# Mutating a nanobody against a bacterial DUF4143 protein

The target was a bacterial DUF4143 domain-containing protein, or possibly one domain of it: MNYGGLPALISMNNSTQKMDYLKGIFNNVYLKDVIERNKIKNKDEINILIDILASSIGAFTNPTKISNIFVTEKHSKYTHKTISSHIDFLEEAYLISKANRYDIKGRKYIAANLKYYFTDVGLRNARLNFRQQEPTYLMENVVYNKLLARGYSVDVGVVEVNQRNSEGKNVRKQLEVDFVTNMGSQRYYIQVAYDLSTEEKQNQEYNSFRNIPDSFKKIVIVNGTSKPWRNDEGYVIMGMKYFLLNSESLDF

The starting binder was a nanobody of 119 residues: QVQLVESGGGLVQAGGTLKLSCAASGSINRFLAMAWYRQAPGKQRELVASIWGSGVTSYADSVKGRFTISKDNAENTLYLRMNSLKPEDTAVYYCKALRFHRSDLYPYWGQGTQVTVSS

This is the structural model for those sequences.
């Protein structure tokens, strides 16, 4: 997971050698190509942009929010339009992917805030010198990449609910489904969790599923190797390793 | 829980040198960026220098060539070496750290250290 799938890593004997290899590939092959091909003049800005994107994988953001970081923390004129353009260059170079948001109940895309994932988590981790290893976010990115590689369309799901607060008033709340995954007429709702070891963790993942008004398959992918099984609510639970090794795992 | 504690301030004559330190209560590897800000009496707090996870450094125009920002990950400490100090550098200097947690960027500030440059 930490090193991705690059073939040259199979022949390497230690983690320091692998780290140096991945850093070299990212900086001298992929990033250099993006900069030269697109005639990017401000190398400092795109380097910081990549650090921001790598530090916020699986989090909602947008070019305007990112631009504000540069204004506040660097006093840079790196505009949201330029940031959006540079993100497109990174996507064209297969370094990152944009995940759109889909309102499941409203059956429409949401125009604001989306998630960015790295095509190779090993390259992301090497870029951060392995200093930000958040297992659940890394699992989320790996699942996203595998779903795309299998030919699914993949969105981030939103389920809007009304809940009563402590004062008895209705408040509108948005629940997240990690992935709304489609192929043909088939749809799969997917949550990625490190574990489901407590009732609280189970409820955090299941609450969004319980509020989806349709009966498409609902799947939780967890850390580990377990084969797929169905819980009392009919949700399919499977291990990350099983999911990665079995291309038909969603159809259990 | 992030605590940042500045030290190394003081009184110095114009042209002199000081080295500020900012000790963090834990690993500084977790920060997207660290920075020094300063605030002179009656003025707004301003960015002096920043250092990012990528190693990119940035400096205010008024301090370029005179100040150097650095960090030591083993000691969890941010530094500012200030050379060729001028009376206009007189201010309280603050250490800042930035950390992402999910979607949110959290700033953390130290309490500040006074630097006074006499003519």
């Amino acid at each position: 997971m930490n090193y991705g799938g690059l073939p040259a890593l199979i022949s390497m004997n230690n983690s320091t050698q692998k780290m140096d290899y991945l850093k070299g590939i990212f900086n001298n092959v992929y990033l250099k190509d993006v900069i030269e091909r697109n005639k990017i003049k401000n190398k400092d800005e795109i380097n910081i942009l990549i650090d921001i994107l790598a530090s916020s994988i699986g989090a909602f953001t947008n070019p305007t929010k990112i631009s504000n970081i540069f204004v506040t923390e660097k006093h840079s004129k790196y505009t949201h339009k330029t940031i959006s353009s540079h993100i497109d260059f990174l996507e064209e170079a297969y370094l990152i992917s944009k995940a759109n948001r889909y309102d499941i109940k409203g059956r429409k895309y949401i125009a604001a805030n989306l998630k960015y994932y790295f095509t190779d988590v090993g390259l992301r981790n090497a870029r951060l010198n392995f200093r930000q290893q958040e297992p659940t976010y890394l699992m989320e990115n790996v699942v996203y990449n595998k779903l795309l590689a299998r030919g699914y369309s993949v969105d981030v799901g939103v389920v809007e609910v009304n809940q009563r607060n402590s004062e008895g008033k209705n408040v509108r709340k948005q629940l997240e489904v990690d992935f709304v995954t489609n192929m043909g007429s088939q749809r799969y709702y997917i949550q990625v969790a490190y574990d489901l070891s407590t009732e609280e963790k189970q409820n955090q993942e299941y609450n969004s599923f319980r509020n989806i008004p349709d009966s498409f398959k609902k799947i939780v992918i967890v850390n580990g190797t377990s084969k797929p099984w169905r819980n009392d609510e009919g949700y399919v639970i499977m291990g990350m390793k099983y999911f990665l090794l079995n291309s038909e795992s969603l159809d259990f | 829980q992030v605590q940042l504690v500045e030290s190394g301030g003081g009184l110095v004559q114009a042209g002199g040198t000081l080295k500020l330190s900012c000790a963090a209560s834990g690993s500084i590897n977790r920060f997207l960026a660290m920075a020094w800000y300063r605030q002179a009496p009656g003025k707004q707090r301003e960015l002096v220098a920043s250092i990012w996870g990528s190693g990119v450094t940035s400096y205010a125009d008024s301090v370029k060539g005179r100040f150097t920002i650095s960090k030591d990950n083993a000691e969890n400490t941010l530094y500012l070496r200030m050379n060729s100090l001028k009376p206009e550098d007189t201010a309280v200097y603050y250490c800042k750290a930035l950390r992402f947690h999910r979607s949110d960027l959290y700033p953390y500030w130290g309490q500040g250290t006074q630097v006074t440059v006499s003519s």

The site combined helices and loops. The target's helices presented the acidic Asp44, Asp51 and Glu73 among the hydrophobic Ile48, Ile52 and Ile69, while its loops contributed Phe60, Arg131 and Gln132. In the starting design, the binder's CDR1 touched target Asp51, Ile52 and Arg131, CDR2 lay across the helices, and CDR3 stretched from target Glu73 to the loop around Phe60. Residues are numbered sequentially along each chain, without an antibody numbering scheme.

All structures here were predicted, and every effect reflects a computed assessment of the interface rather than an experiment. Each design added mutations to the template, meaning the best binder so far, and was compared with it.

1. Changing valine 56 to lysine in CDR2 was predicted to be damaging. The valine had rested against target Asp44 and Ile48, and the lysine variant could not be placed on the target with confidence. A positive charge near an aspartate looks attractive, but a long, flexible lysine may have been a poor substitute for a compact hydrophobic group beside the isoleucine. The starting design remained the template.

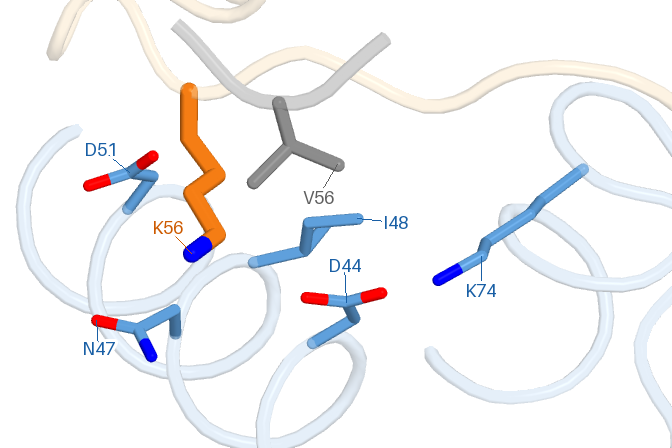
Valine 56 to lysine near target Asp44, Ile48 and Asp51, with the old side chain in gray, the new one in orange and target residues in blue. Here and below, any dashes link polar atoms that lie close in one sampled model; the text follows the consensus of the predictions, so the two can differ.

2. Arginine 102 to tryptophan, in CDR3, left predicted binding about the same. The arginine had only grazed target Ala59 and Tyr137, whereas the tryptophan settled against Tyr137. Aromatic rings often pair well, but this contact brought no clear gain, and the mutation was not kept.

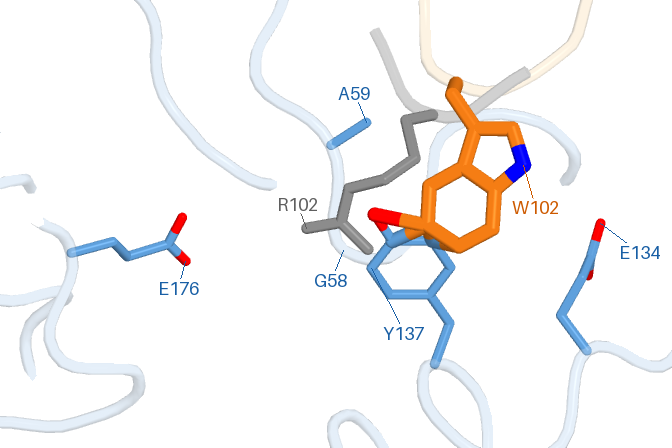
Arginine 102 to tryptophan, with target Gly58, Ala59 and Tyr137.

3. This design combined serine 54 to proline in CDR2, lysine 96 to leucine and serine 103 to threonine in CDR3, and computed binding went down sharply. No reliable pose emerged. Ser54 had hydrogen-bonded to target Asp51 through both backbone and side chain, Lys96 had formed a salt bridge with target Glu73, and Ser103 had hydrogen-bonded to target Lys65 and the backbone of Phe60. Proline has no backbone NH to donate and leucine has no charge, so either could have hurt, but the blame could not be assigned. The set was discarded.

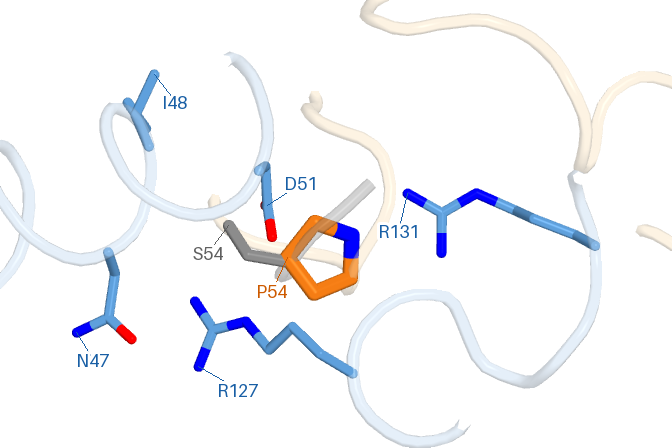
Serine 54 to proline, with the variant laid onto the earlier design's pose near target Asn47, Ile48 and Asp51.

4. Replacing leucine 98 with phenylalanine in CDR3 was predicted to be tolerated. The leucine had leaned on target Glu73, and the ring reached target Ile69 as well. There seemed to be room for a larger hydrophobic group but little reward for it, so Leu98 stayed.

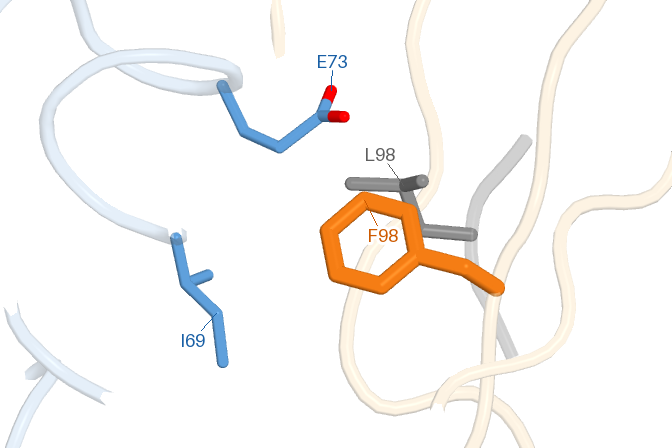
Leucine 98 to phenylalanine beside target Ile69 and Glu73.

5. Phenylalanine 100 to tyrosine and serine 103 to asparagine, both in CDR3, were together expected to enhance affinity. Phe100 had lain against target Ile52, Ser55 and Ser56, and the tyrosine kept the contacts with the serines. Asn103 preserved the hydrogen bond to the backbone of target Phe60 but lacked the one to Lys65. A hydroxyl-bearing ring might suit the polar serines, though the contacts did not explain the gain or show which mutation caused it. Both entered the template.

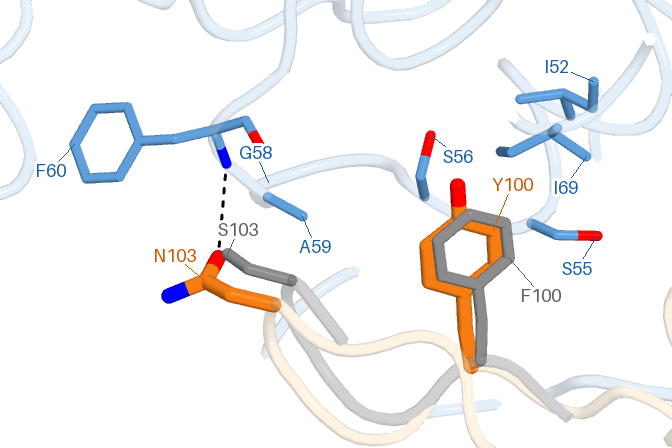
Phenylalanine 100 to tyrosine and serine 103 to asparagine, with target Ile52, Ser55, Ser56 and Phe60.

6. With arginine 30 changed to phenylalanine in CDR1, computed binding held steady. The arginine had brushed target Arg131 and Gln132, while the ring lay against both and against Leu128. Elsewhere, binder Trp52 gained contact with target Lys74 and binder Tyr100 with Ile69, but binder Ser54 lost a hydrogen bond to Asp51, and binder Leu47 and Ser58 left Lys74. Gains and losses may have cancelled, and the template was unchanged.

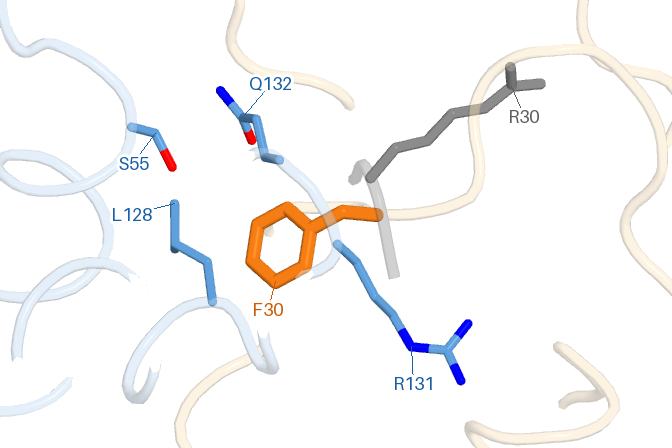
Arginine 30 to phenylalanine, with target Leu128, Arg131 and Gln132.

7. Two CDR2 mutations, glycine 53 to threonine and serine 58 to alanine, were predicted to be neutral as a pair. The glycine had made only slight contact with target Asp51 and Asn129, and the threonine nestled against Asp51 and Leu128. Binder Ala58 touched target Lys74 as the serine had, suggesting that this contact needed no hydroxyl. Neither was retained.

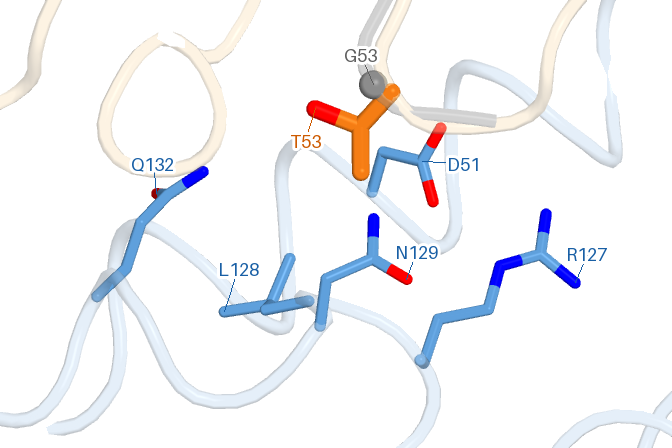
Glycine 53 to threonine near target Asp51, Leu128 and Asn129.

8. Pairing arginine 30 to glutamine with glycine 53 to tyrosine made little difference to expected affinity. Gln30 found no lasting partner. Tyr53 went well beyond the glycine's reach, hydrogen-bonding to target Asn129 and the backbone of Leu128 and resting on Arg131. Binder His101 also gained a hydrogen bond to target Glu134. However, binder Asn29 left target Arg131, and binder Leu32 and Ser54 lost interactions with Asp51. The large ring apparently fitted at the expense of its neighbors, and the pair was set aside.

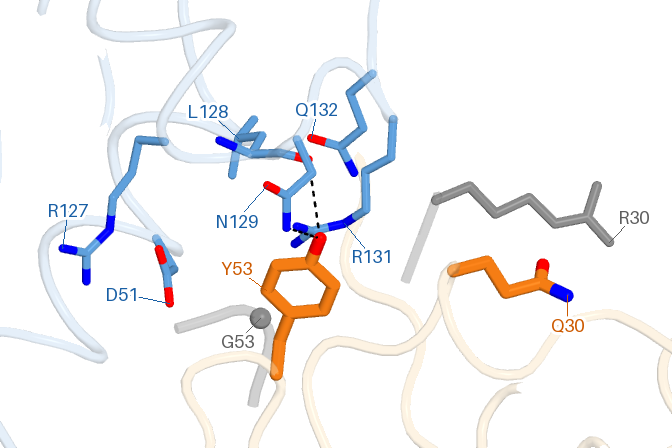
Glycine 53 to tyrosine and arginine 30 to glutamine, with target Asp51, Leu128, Asn129 and Arg131.

9. Glycine 53 to serine, on its own, was neither favored nor disfavored by the calculation. Where the glycine had hardly met the target, the serine hydrogen-bonded to Asp51, and binder Asn103 moved against target Phe60. A small hydroxyl is a natural partner for a carboxylate, but such a bond may do little more than replace one to water. The template kept its glycine.

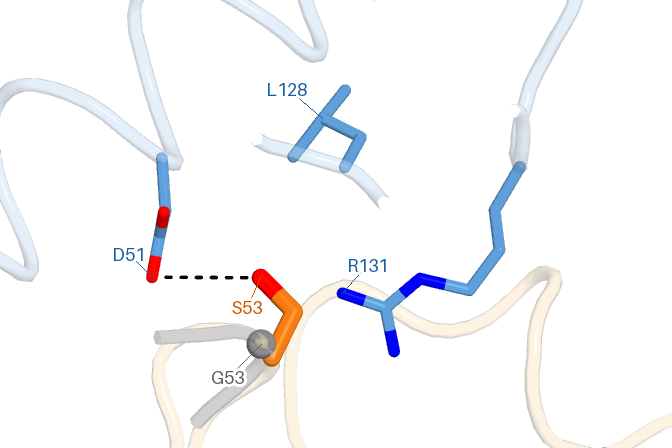
Glycine 53 to serine, with target Asp51, Leu128 and Arg131.

10. Mutating tryptophan 52 to histidine in CDR2 and leucine 98 to arginine in CDR3 was predicted to diminish binding greatly. The variant had no dependable pose. Binder Trp52 had spanned target Ile48, Ile69 and Glu73, with Leu98 also against Glu73. A smaller, more polar histidine would cover less of that largely hydrophobic surface, a plausible cause, although the arginine could also have contributed. Both were dropped.

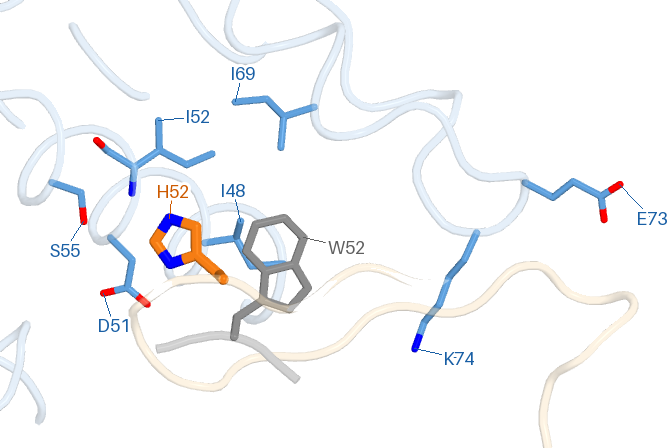
Tryptophan 52 to histidine among target Ile48, Ile69, Glu73 and Lys74.

11. Computed binding barely moved when asparagine 29 was changed to glutamate in CDR1. The asparagine had rested on target Arg131, but the glutamate only skimmed it and formed no salt bridge. Opposite charges nearby were evidently not enough, and Asn29 stayed.

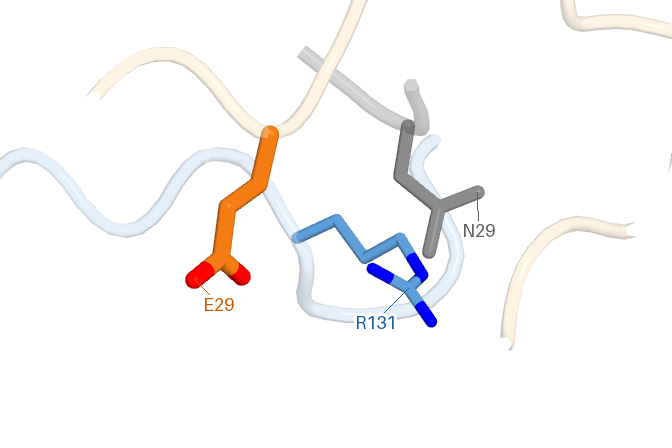
Asparagine 29 to glutamate beside target Arg131, with the old binder laid onto the new pose.

12. Arginine 30 to serine was predicted to be tolerated. The serine sat more closely against target Arg131 and Gln132 than the arginine had. The binder's framework Asn73 gained a backbone hydrogen bond to Arg131, while binder Asn29 lost touch with it. Position 30 appeared to accept very different side chains, and the template was left alone.

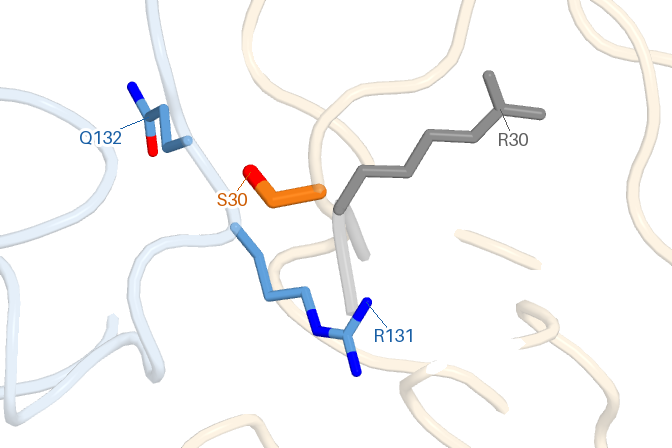
Arginine 30 to serine beside target Arg131 and Gln132.

13. Asparagine 29 to glutamate and leucine 32 to isoleucine in CDR1, together with glycine 53 to glutamate in CDR2, were expected to reduce affinity. Glu29 again made only glancing contact, and Ile32 added target Ser55 to the leucine's partners, Asp51 and Ile52. Glu53 lay against target Asp51 and Leu128 and formed a salt bridge with Arg131, while binder Arg99 gained one with target Glu134. Since Glu29 alone had been neutral, suspicion fell on the other two mutations. Pressing a carboxylate against Asp51 may have cost more than the salt bridges returned, but this was not tested separately. None was kept.

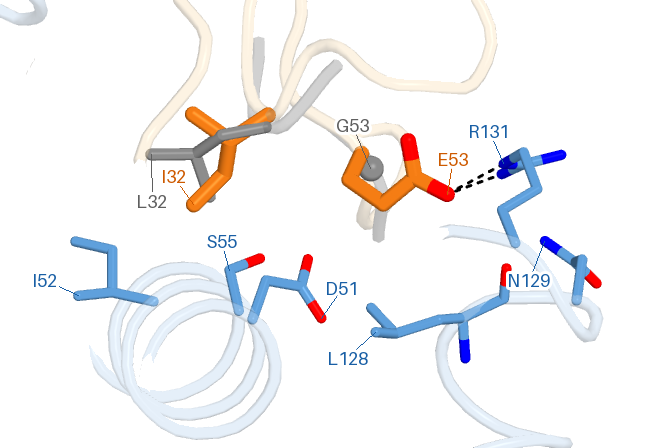
Leucine 32 to isoleucine and glycine 53 to glutamate, with target Asp51, Ile52, Ser55 and Arg131.

14. Arginine 30 to phenylalanine, glycine 53 to serine and serine 54 to tyrosine were jointly predicted to boost binding. The pose shifted. Phe30 lay against target Asp51 and Leu128, Ser53 hydrogen-bonded to Asp51, and Tyr54 gave up the old serine's bonds to Asp51 to rest on target Asn47. Binder Leu32 reached target Ile48, binder Trp52 reached Lys74, and framework Asn73 made a backbone hydrogen bond to Arg131. Meanwhile, binder Leu47 left target Lys74 and His75, and binder Val56 left Ile48. Phe30 and Ser53 had each been neutral alone, so the gain probably came from the tyrosine or from the combination, with Ser53 taking over at Asp51. All three joined the template.

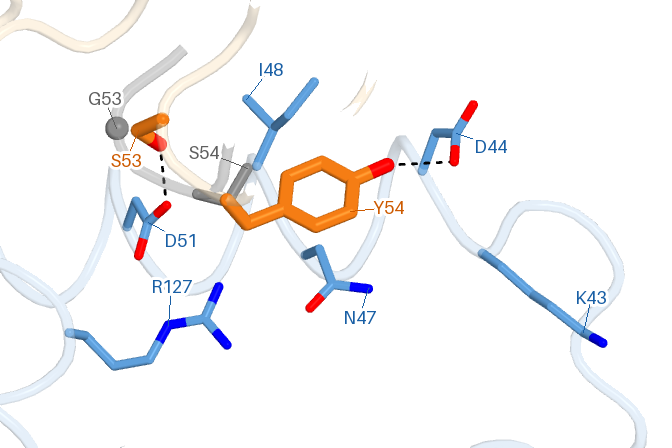
Serine 54 to tyrosine and glycine 53 to serine, with target Asp44, Asn47, Ile48 and Asp51.

15. In CDR3, leucine 98 to arginine with leucine 105 to isoleucine was disfavored by the calculation. Arg98 turned the leucine's contact with target Glu73 into a salt bridge. Ile105, however, scarcely reached target Ile69, whereas Leu105 had covered both Ile69 and Glu73, and binder Asn103 lost a backbone hydrogen bond to target Lys65. Looser hydrophobic packing may have outweighed the new charge pair, or arginine may simply have suited the position poorly. Both leucines stayed.

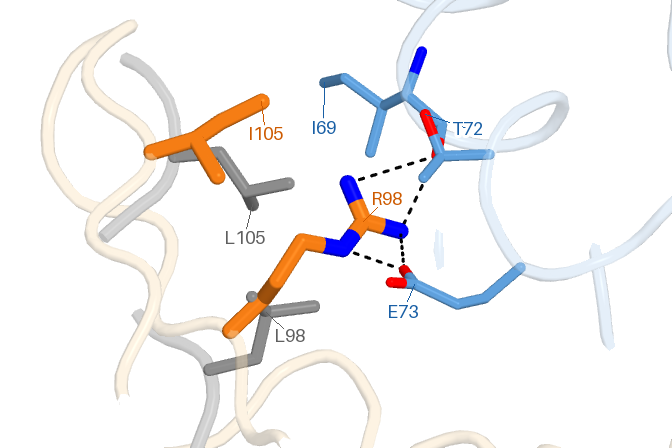
Leucine 98 to arginine and leucine 105 to isoleucine, with target Ile69, Thr72 and Glu73.

16. Threonine 57 to proline, in CDR2, was predicted to be advantageous. Neither residue made consistent contact with the target. Binder Val56 lost its contact with target Asp44, and binder His101 and Arg102 lost hydrogen bonds to target Glu134 and the backbone of Ile57, respectively. The contacts therefore did not account for the result, though proline may have stiffened the loop in a useful shape. It was carried into the template.

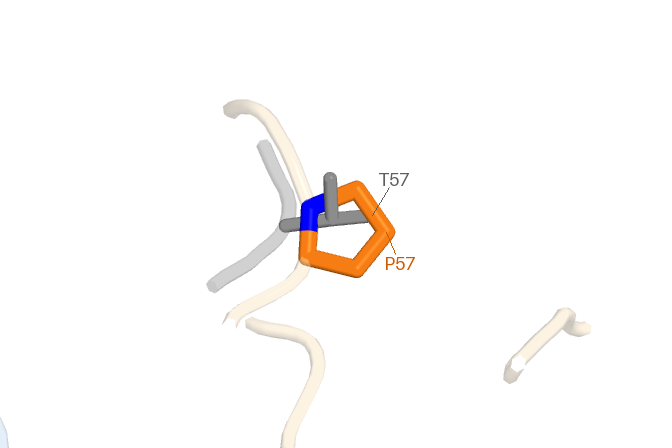
Threonine 57 to proline, with no target residue close enough to be drawn.

17. Swapping asparagine 103 for leucine in CDR3 left expected affinity essentially unchanged. The asparagine had hydrogen-bonded to the backbone of target Phe60 and Asn62, and the leucine lay against Thr61 and Asn62 instead. Packing seemed to compensate for the lost polar contacts, and the template kept Asn103.

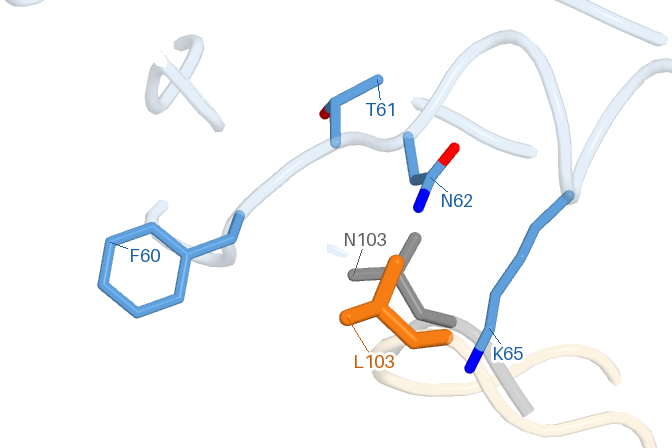
Asparagine 103 to leucine, with target Phe60, Thr61 and Asn62.

The best binder overall was design 16, which carried Phe30, Ser53, Tyr54, Pro57, Tyr100 and Asn103. It had a confidently modelled interface and was predicted to bind far better than the start: QVQLVESGGGLVQAGGTLKLSCAASGSINFFLAMAWYRQAPGKQRELVASIWSYGVPSYADSVKGRFTISKDNAENTLYLRMNSLKPEDTAVYYCKALRYHRNDLYPYWGQGTQVTVSS

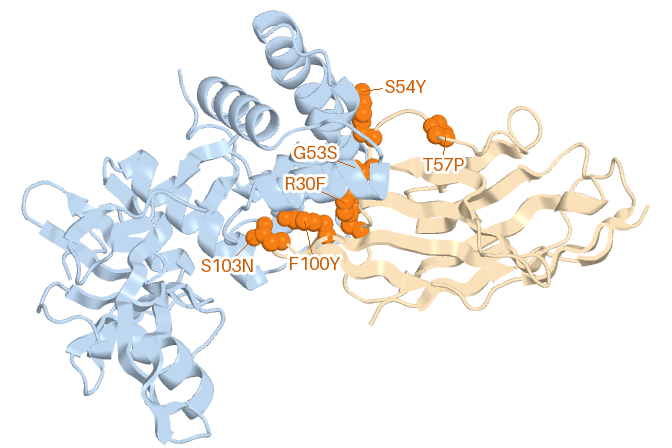
The whole final complex, with the target in pale blue, the binder in pale orange and the side chains that differ from the start as orange spheres.

The predictions favored a binder that covered the target's helices with aromatic and aliphatic side chains. In the final model, binder Trp52 lay on target Ile48, Glu73 and Lys74, while binder Leu32, Leu98, Tyr100 and Leu105 completed the cover over Ile48, Ile52, Ile69 and Glu73. A small hydroxyl at binder position 53 served target Asp51, flanked by aromatic rings at 30 and 54, an arrangement favored as a set. Proline was favored at binder position 57, away from the contact surface.

The target's loops allowed more variety. Binder Asn29 and framework Asn73 and Ala74 held target Arg131 through backbone hydrogen bonds, while binder Arg102 and Asn103 hydrogen-bonded to the target backbone between Gly58 and Asn62. Tryptophan at 102 and leucine at 103 were each predicted to do about as well.

The calculations argued against lysine at binder position 56. They also disfavored combinations that shrank Trp52, put arginine at 98, placed glutamate at 53 beside target Asp51, or paired proline at 54 with the loss of Lys96, although the individual culprits remained uncertain. Every design with a new salt bridge at a mutated position was predicted to bind less well, so the results favored preserving hydrophobic packing over adding charge pairs.